The surface that the binder covers on translation initiation factor IF-1 from Phytoplasma is made of β-strands, their adjoining loops and a helical stretch near the C-terminus. The binder is a 124-residue nanobody (VHH), and residues are numbered sequentially along each chain rather than by an antibody scheme. All structures and binding effects described here are inferred by computation, not observed.

Target sequence: MTNDKVSDAIVVEALPNAKFTLRLPDGRKIIGYISGKIRMSKINILEGDTVQVDHKGRIVYRFIKKEYHK

Starting nanobody sequence: EVQLVESGGGLVRAGGSLRLSCAASLRSSDYIPIMMGWFRQDPGKEREFVAAIMWRSGSTSYPDSVKGRFTISKDNARNAVYLQMNNLKPEDTAVYYCAVIASRRSPGRIHKYWGQGTQVTVSS

Predicted complex (target, then binder):
């Protein structure tokens, strides 16, 4: 699958053609795109979601957004 | 709104240590932290990334310049983060800012907040 080097990132904005502006922990913004696994899973990625992205900008995982903890 | 309160800065000799603290007052709002971290800035320069922790996963990130010397940790109950700075060098002198990226309970909204900064001065 992907290599073991992935980073968490925050989805800042959804872009056309299943691309997304992502913010990395260091504050940089990159353009991410969904992986085949995400596409096959029919997962909708929205602003505010936390995802894992590999070194090439491919989004390989989306954390399930639980109810906001109280 | 979110307020960040930093503390723990000061003057220390090279080789010394400091521990910075930052608490976010999120309890009285609809905000949930997603990521907290530290940045630093010398006068006239851009803010430089220092450390970050992802709130859910606990994953940490550091630039090479501080890796092995600085450690970020969190306290979920207080919505607080800490930065342990060891083996400090004069080039670590800067104002250190805490930052949080938080989400409101309404999906699709994220916000970034900064603290007021705390001065760290490392003398030779």

Each mutant is built on the running best and compared with it. The starting design holds that place at first, although it cannot be placed on the target with confidence.

With Ile101→Asp in CDR3, affinity for the target is predicted to increase. The complex now adopts a well-defined arrangement, in which Asp101 forms a salt bridge with the target's Arg23 and rests against its Ile10. A carboxylate can pair with arginine as a hydrocarbon side chain cannot, and this plausibly helps fix the nanobody in place. The mutant becomes the running best.

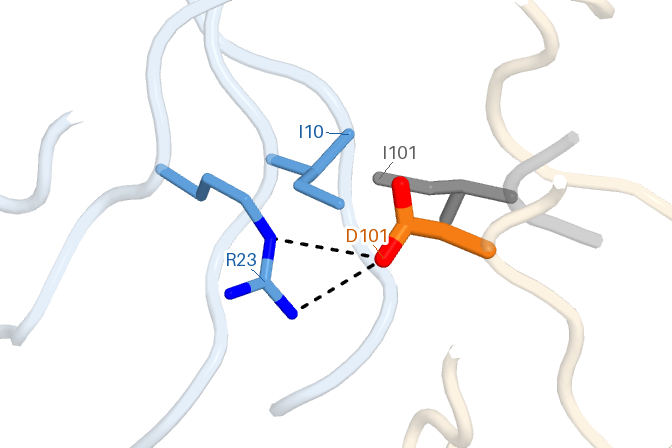
Ile101→Asp beside the target's Ile10 and Arg23, with the old side chain in gray, the new one in orange and target residues in blue. In every panel, a dashed line is a polar contact in that particular model; the text counts only contacts that most of the models share.

As far as binding the target goes, Ser61→Leu + Pro107→Asp is predicted to be strongly detrimental. In the running best, Ser61 of CDR2 lies against the target's Pro25, and Pro107 of CDR3 against its Leu46 and Lys65. The mutant has no reliable placement, so its contacts cannot be read. Leucine may crowd the first site, or aspartate may be a poor neighbor for the target's nonpolar Leu46, but the effects cannot be separated. Neither substitution is kept.

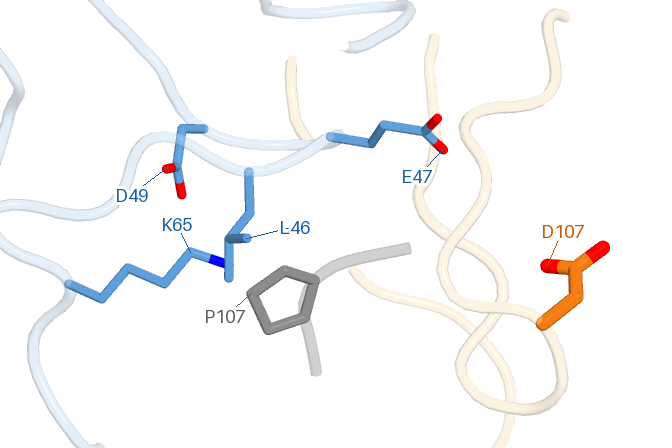
Pro107→Asp, laid onto the earlier design's pose, with the target's Leu46, Glu47, Asp49 and Lys65.

Modelled binding with Ser59→Asp + Pro107→Thr worsens. Ser59 of CDR2 had been hydrogen-bonded to the target's Asp8, and Pro107 had been touching its Leu46 and Lys65. The mutant's position on the target is again uncertain. Aspartate would bring a negative charge up to the target's Asp8, while threonine would add a polar group beside its Leu46. Either could be responsible, and the pair is dropped.

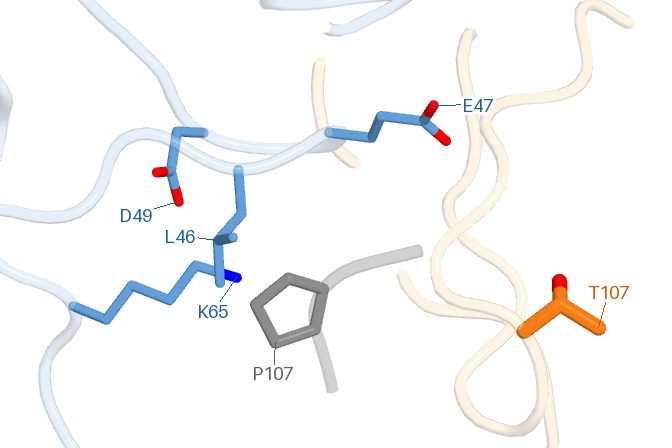
Pro107→Thr, laid onto the earlier design's pose, with the target's Leu46, Glu47, Asp49 and Lys65.

With Ile34→Arg in CDR1, affinity for the target will probably increase. Like the isoleucine it replaces, Arg34 lies against the target's Ile10, and it adds a hydrogen bond to the backbone of the target's Gly48. Arginine seems to suit this site because its aliphatic stem preserves the nonpolar contact while its tip reaches a polar partner. Arg34 joins Asp101 in the running best.

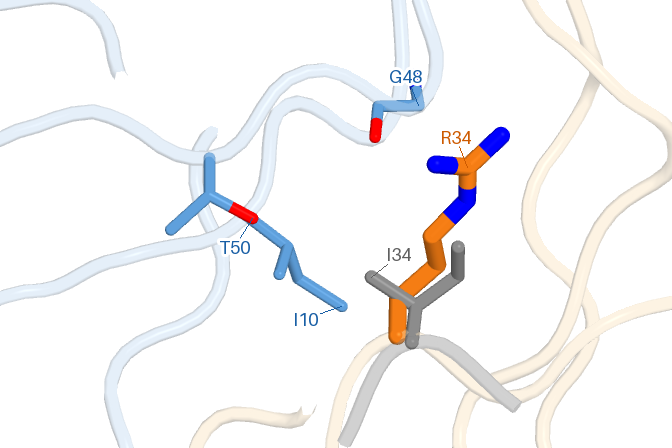
Ile34→Arg with the target's Ile10, Gly48 and Thr50.

For binding to the target, Met35→Phe is expected to be strongly detrimental. Met35 of CDR1 nestles among the target's Ile10, Arg23, Leu24 and Pro25, and with phenylalanine in its place the model no longer settles on a trustworthy complex. Both residues are hydrophobic, so shape is the likelier cause: a flexible, unbranched chain can follow a contour that a rigid ring cannot. Met35 stays.

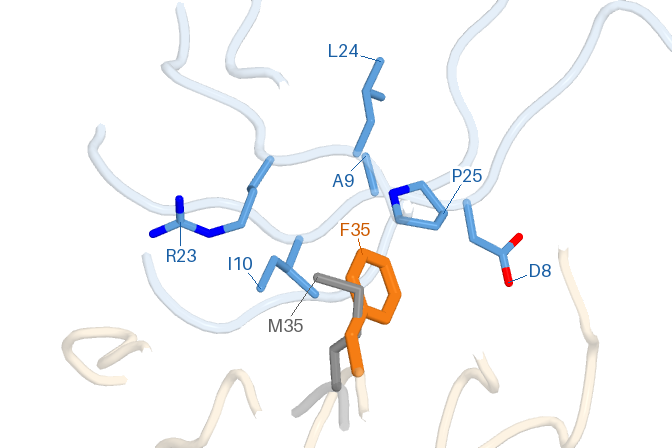
Met35→Phe with the target's Asp8, Ala9, Ile10, Arg23, Leu24 and Pro25.

Predicted binding with Ser59→His + Lys112→Arg improves. Ser59 only grazes the target's Asp8 in the current running best, whereas His59 hydrogen-bonds to it and lays its ring against both Asp8 and the target's Phe63. In CDR3, Arg112 keeps the lysine's positive charge near the target's Arg23 but now makes direct contact with it. Elsewhere, the binder's Arg109 gains contact and a salt bridge with the target's Glu13, along with a backbone hydrogen bond to its Glu47. The benefit cannot be assigned to one substitution, and both are carried forward.

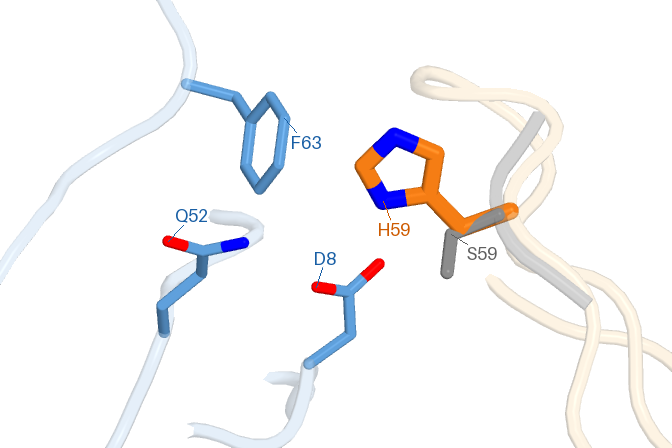
Ser59→His with the target's Asp8, Gln52 and Phe63.

With His59→Thr + Ile110→Glu, affinity for the target will probably decrease. Thr59 still hydrogen-bonds to the target's Asp8 but no longer reaches its Phe63. Ile110 of CDR3 had touched the target's Ile10, Val12 and Gly48 and shared a backbone hydrogen bond with Val12. Glu110 stays against the target's Ile10 and Val12 and gains a salt bridge with its Arg23, but loses the Gly48 contact and the backbone bond. The new ion pair apparently fails to offset the losses at the two sites, and the running best is unchanged.

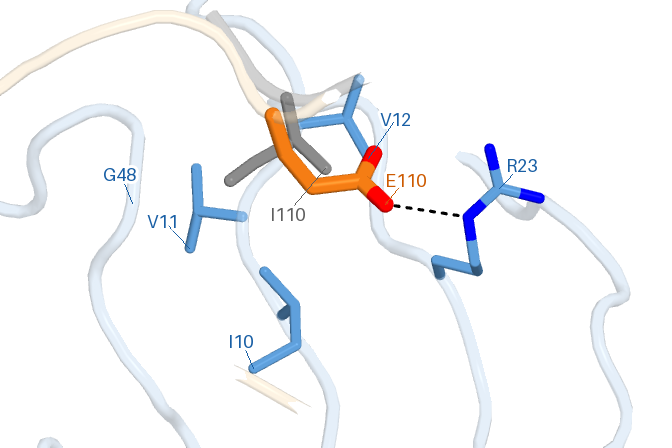
Ile110→Glu with the target's Ile10, Val11, Val12, Arg23 and Gly48.

In terms of binding the target, Asp101→Glu + Ser106→Trp is computed to be detrimental. Glu101 retains the salt bridge with the target's Arg23 and lies more closely along it. In CDR3, Trp106 trades the serine's hydrogen bond to the target's Lys65 for a broad contact with its Gly48, Asp49, Lys65 and Tyr68. The binder's Ile32 and Arg56 also come to touch that tyrosine. The contacts do not readily explain the decline, which shows that a larger interface need not be favored. Neither substitution is adopted.

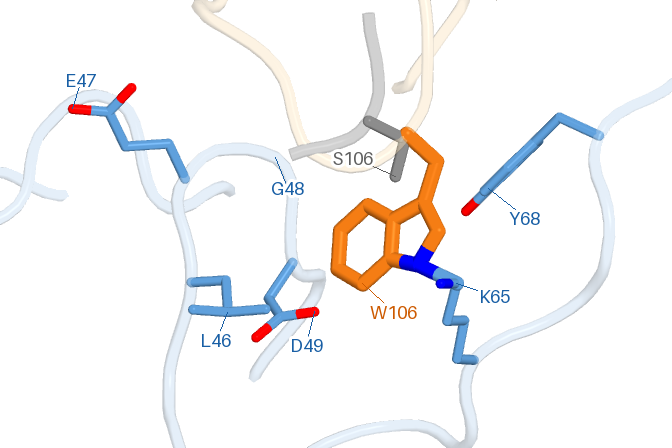
Ser106→Trp with the target's Leu46, Glu47, Gly48, Asp49, Lys65 and Tyr68.

Modelled binding with Met35→Trp + Arg109→Val worsens sharply. The mutant gives up both the methionine seated among the target's Ile10, Arg23, Leu24 and Pro25 and the CDR3 arginine paired with its Glu13, and no dependable binding mode emerges. The result agrees with the earlier phenylalanine mutant in suggesting that aromatic rings fit poorly at binder position 35, although the loss of the arginine's charge may also contribute. The pair is discarded.

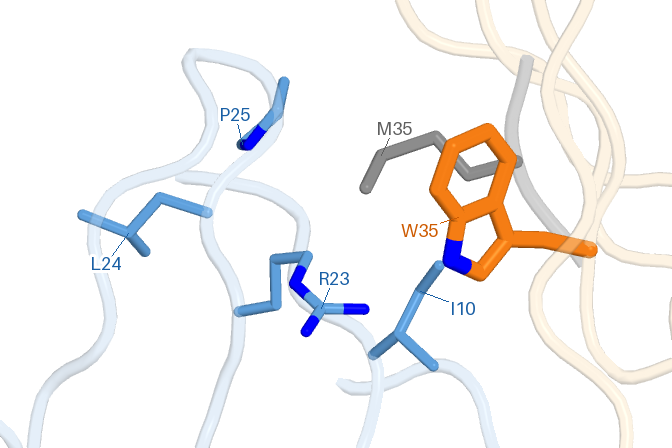
Met35→Trp with the target's Ile10, Arg23, Leu24 and Pro25.

With Ser106→Asn, affinity for the target will probably stay put. The serine's hydrogen bond to the target's Lys65 disappears, and Asn106 only brushes that lysine and the target's Glu47. The bond therefore seems to contribute little. With nothing gained, the running best keeps Ser106.

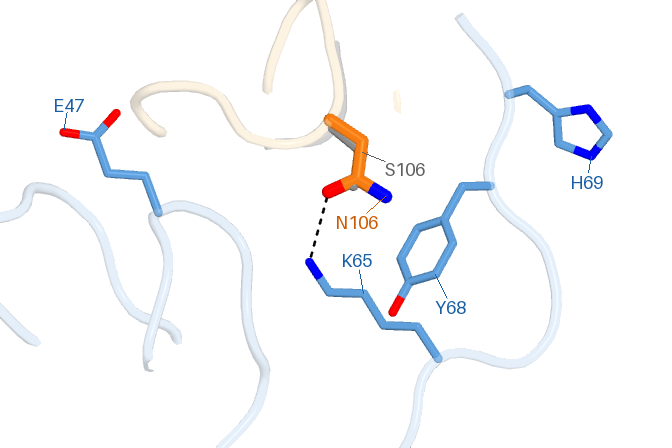
Ser106→Asn with the target's Glu47, Lys65, Tyr68 and His69.

As far as binding the target goes, Arg112→His is predicted to be neutral. His112 remains against the target's Arg23 without the like-charge pairing. The binder's Asp101 moves closer to Arg23, and its Gly108 gains a backbone hydrogen bond with the target's Gly48. However, the binder's Arg34 loses its bond to Gly48, and its Arg109 loses both contact and salt bridge with the target's Glu13. These gains and losses may cancel, and Arg112 is retained.

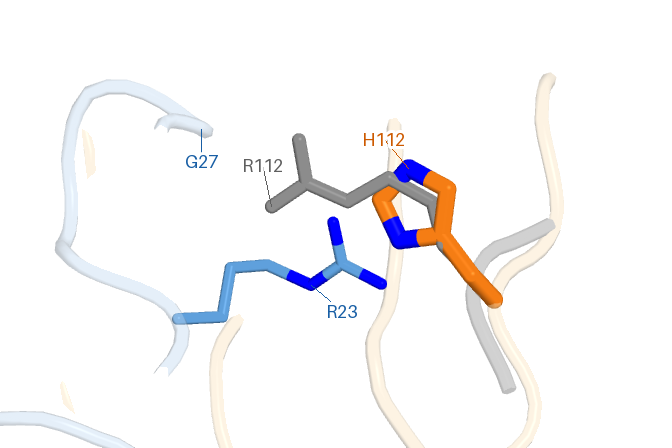
Arg112→His with the target's Arg23 and Gly27.

Predicted binding with Ser106→Thr holds. Thr106 leans on the target's Lys65 instead of hydrogen-bonding to it, and the binder's Arg109 loses some contact with the target's Glu13 while keeping the salt bridge. Together with the asparagine mutant, this suggests that small polar residues are largely interchangeable here. The running best stays as it is.

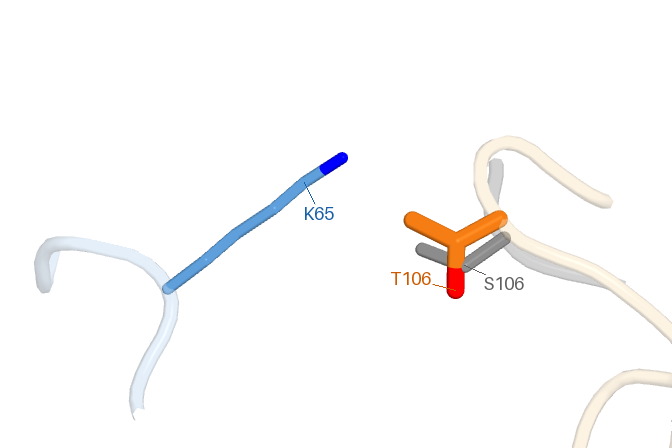
Ser106→Thr with the target's Lys65.

With Met54→Ile in CDR2, affinity for the target is expected to increase. Met54 lies against the target's Asp8 and Ala9, while Ile54 keeps the first contact and exchanges the second for the target's Ile10. The branched side chain thus joins the binder's Arg34, Met35 and Ile110 around Ile10, and may complete the nonpolar cover over it. This mutant becomes the running best.

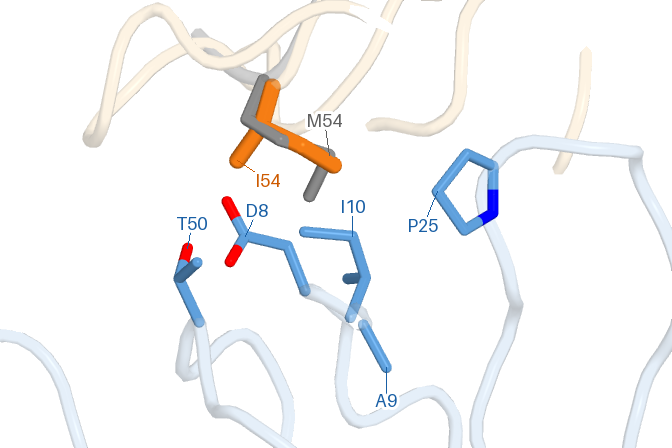
Met54→Ile with the target's Asp8, Ala9, Ile10, Pro25 and Thr50.

For binding to the target, Arg56→Ser + Arg109→Glu is computed to be detrimental. Arg56 of CDR2 had rested on the target's Thr50 and Phe63, whereas the short Ser56 leaves both and touches its Lys65. Glu109 keeps the backbone hydrogen bond to the target's Glu47 but turns the salt bridge with its Glu13 into a meeting of like charges. The binder's Gly108 also loses its backbone bond with Glu47. Lost nonpolar contact and charge repulsion are both plausible causes, and neither substitution is kept.

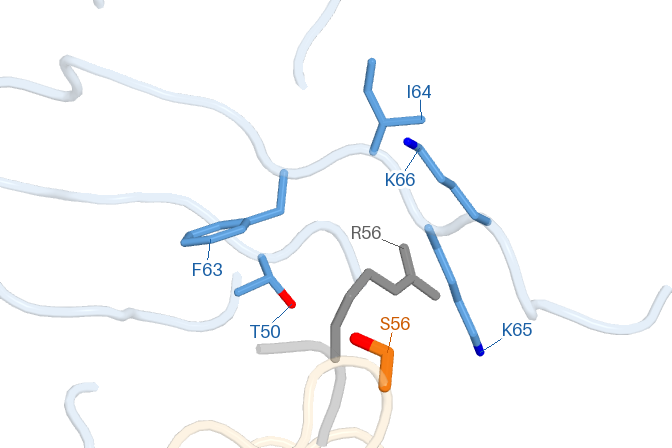
Arg56→Ser with the target's Thr50, Phe63, Ile64, Lys65 and Lys66.

Modelled binding with Arg56→Leu + Ile110→Val improves. Leu56 preserves the contacts with the target's Thr50 and Phe63 and adds one with its Tyr68, suggesting that this site calls for nonpolar bulk more than charge. The smaller Val110 no longer touches the target's Gly48 but stays against its Ile10 and Val12 and, unlike the earlier glutamate, keeps the backbone hydrogen bond with Val12. The individual contributions are unresolved, and both substitutions enter the running best.

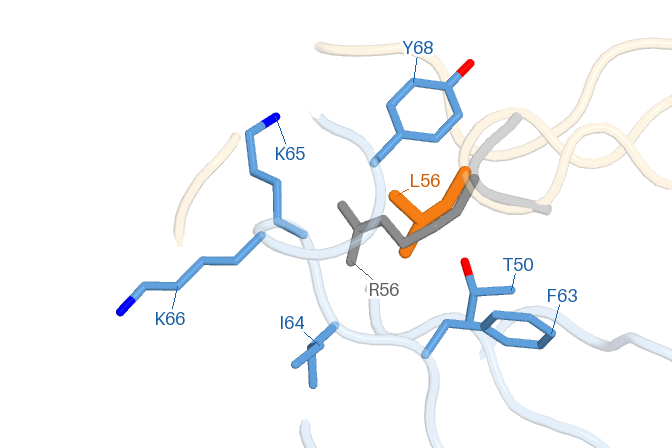
Arg56→Leu with the target's Thr50, Phe63, Ile64, Lys65, Lys66 and Tyr68.

With Pro107→Ile, affinity for the target will probably stay about the same. Ile107 takes over the proline's contact with the target's Leu46, although the binder's Gly108 loses its backbone hydrogen bond with the target's Glu47. The proline ring itself thus appears dispensable. Nonpolar character may matter more, which would fit the poorer aspartate and threonine mutants, though each carried a second substitution. Pro107 is retained.

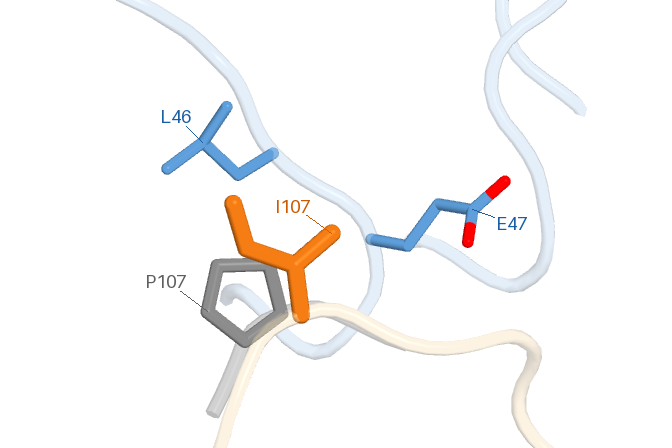
Pro107→Ile with the target's Leu46 and Glu47.

The best design overall carries Ile34→Arg + Met54→Ile + Arg56→Leu + Ser59→His + Ile101→Asp + Ile110→Val + Lys112→Arg. It is predicted to bind far better than the starting nanobody, and its interface is modelled with confidence.

Final nanobody sequence: EVQLVESGGGLVRAGGSLRLSCAASLRSSDYIPRMMGWFRQDPGKEREFVAAIIWLSGHTSYPDSVKGRFTISKDNARNAVYLQMNNLKPEDTAVYYCAVDASRRSPGRVHRYWGQGTQVTVSS

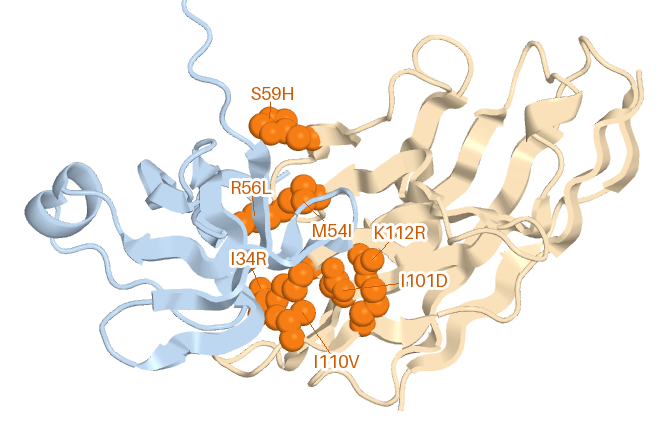
The whole final complex, with the target in pale blue, the binder in pale orange and the side chains that differ from the start as orange spheres.

On this target, the predictions favor close nonpolar cover of Ile10 and its neighbors, supported by well-placed polar partners. In the binder, that cover comes from a flexible methionine at 35, isoleucine at 54, a branched aliphatic residue at 110 whose backbone pairs with the target's Val12, and arginine at 34, which also reaches the target's Gly48 backbone. Aspartate at binder position 101, opposite the target's Arg23, is favored on its own. Evidence from paired substitutions supports arginine at 109 facing the target's Glu13, histidine at 59 spanning its Asp8 and Phe63, and leucine at 56 against its Thr50, Phe63 and Tyr68. Binder position 107 accepts proline or isoleucine beside the target's Leu46, position 106 accepts small polar residues, and position 112 accepts arginine or histidine.

The predictions most clearly disfavor an aromatic ring at binder position 35. Less certainly, because these substitutions never appear alone, they argue against acidic residues facing the target's Asp8 or Glu13, polar residues at 107, glutamate at 110, serine at 56, and added bulk at 61, 101 or 106.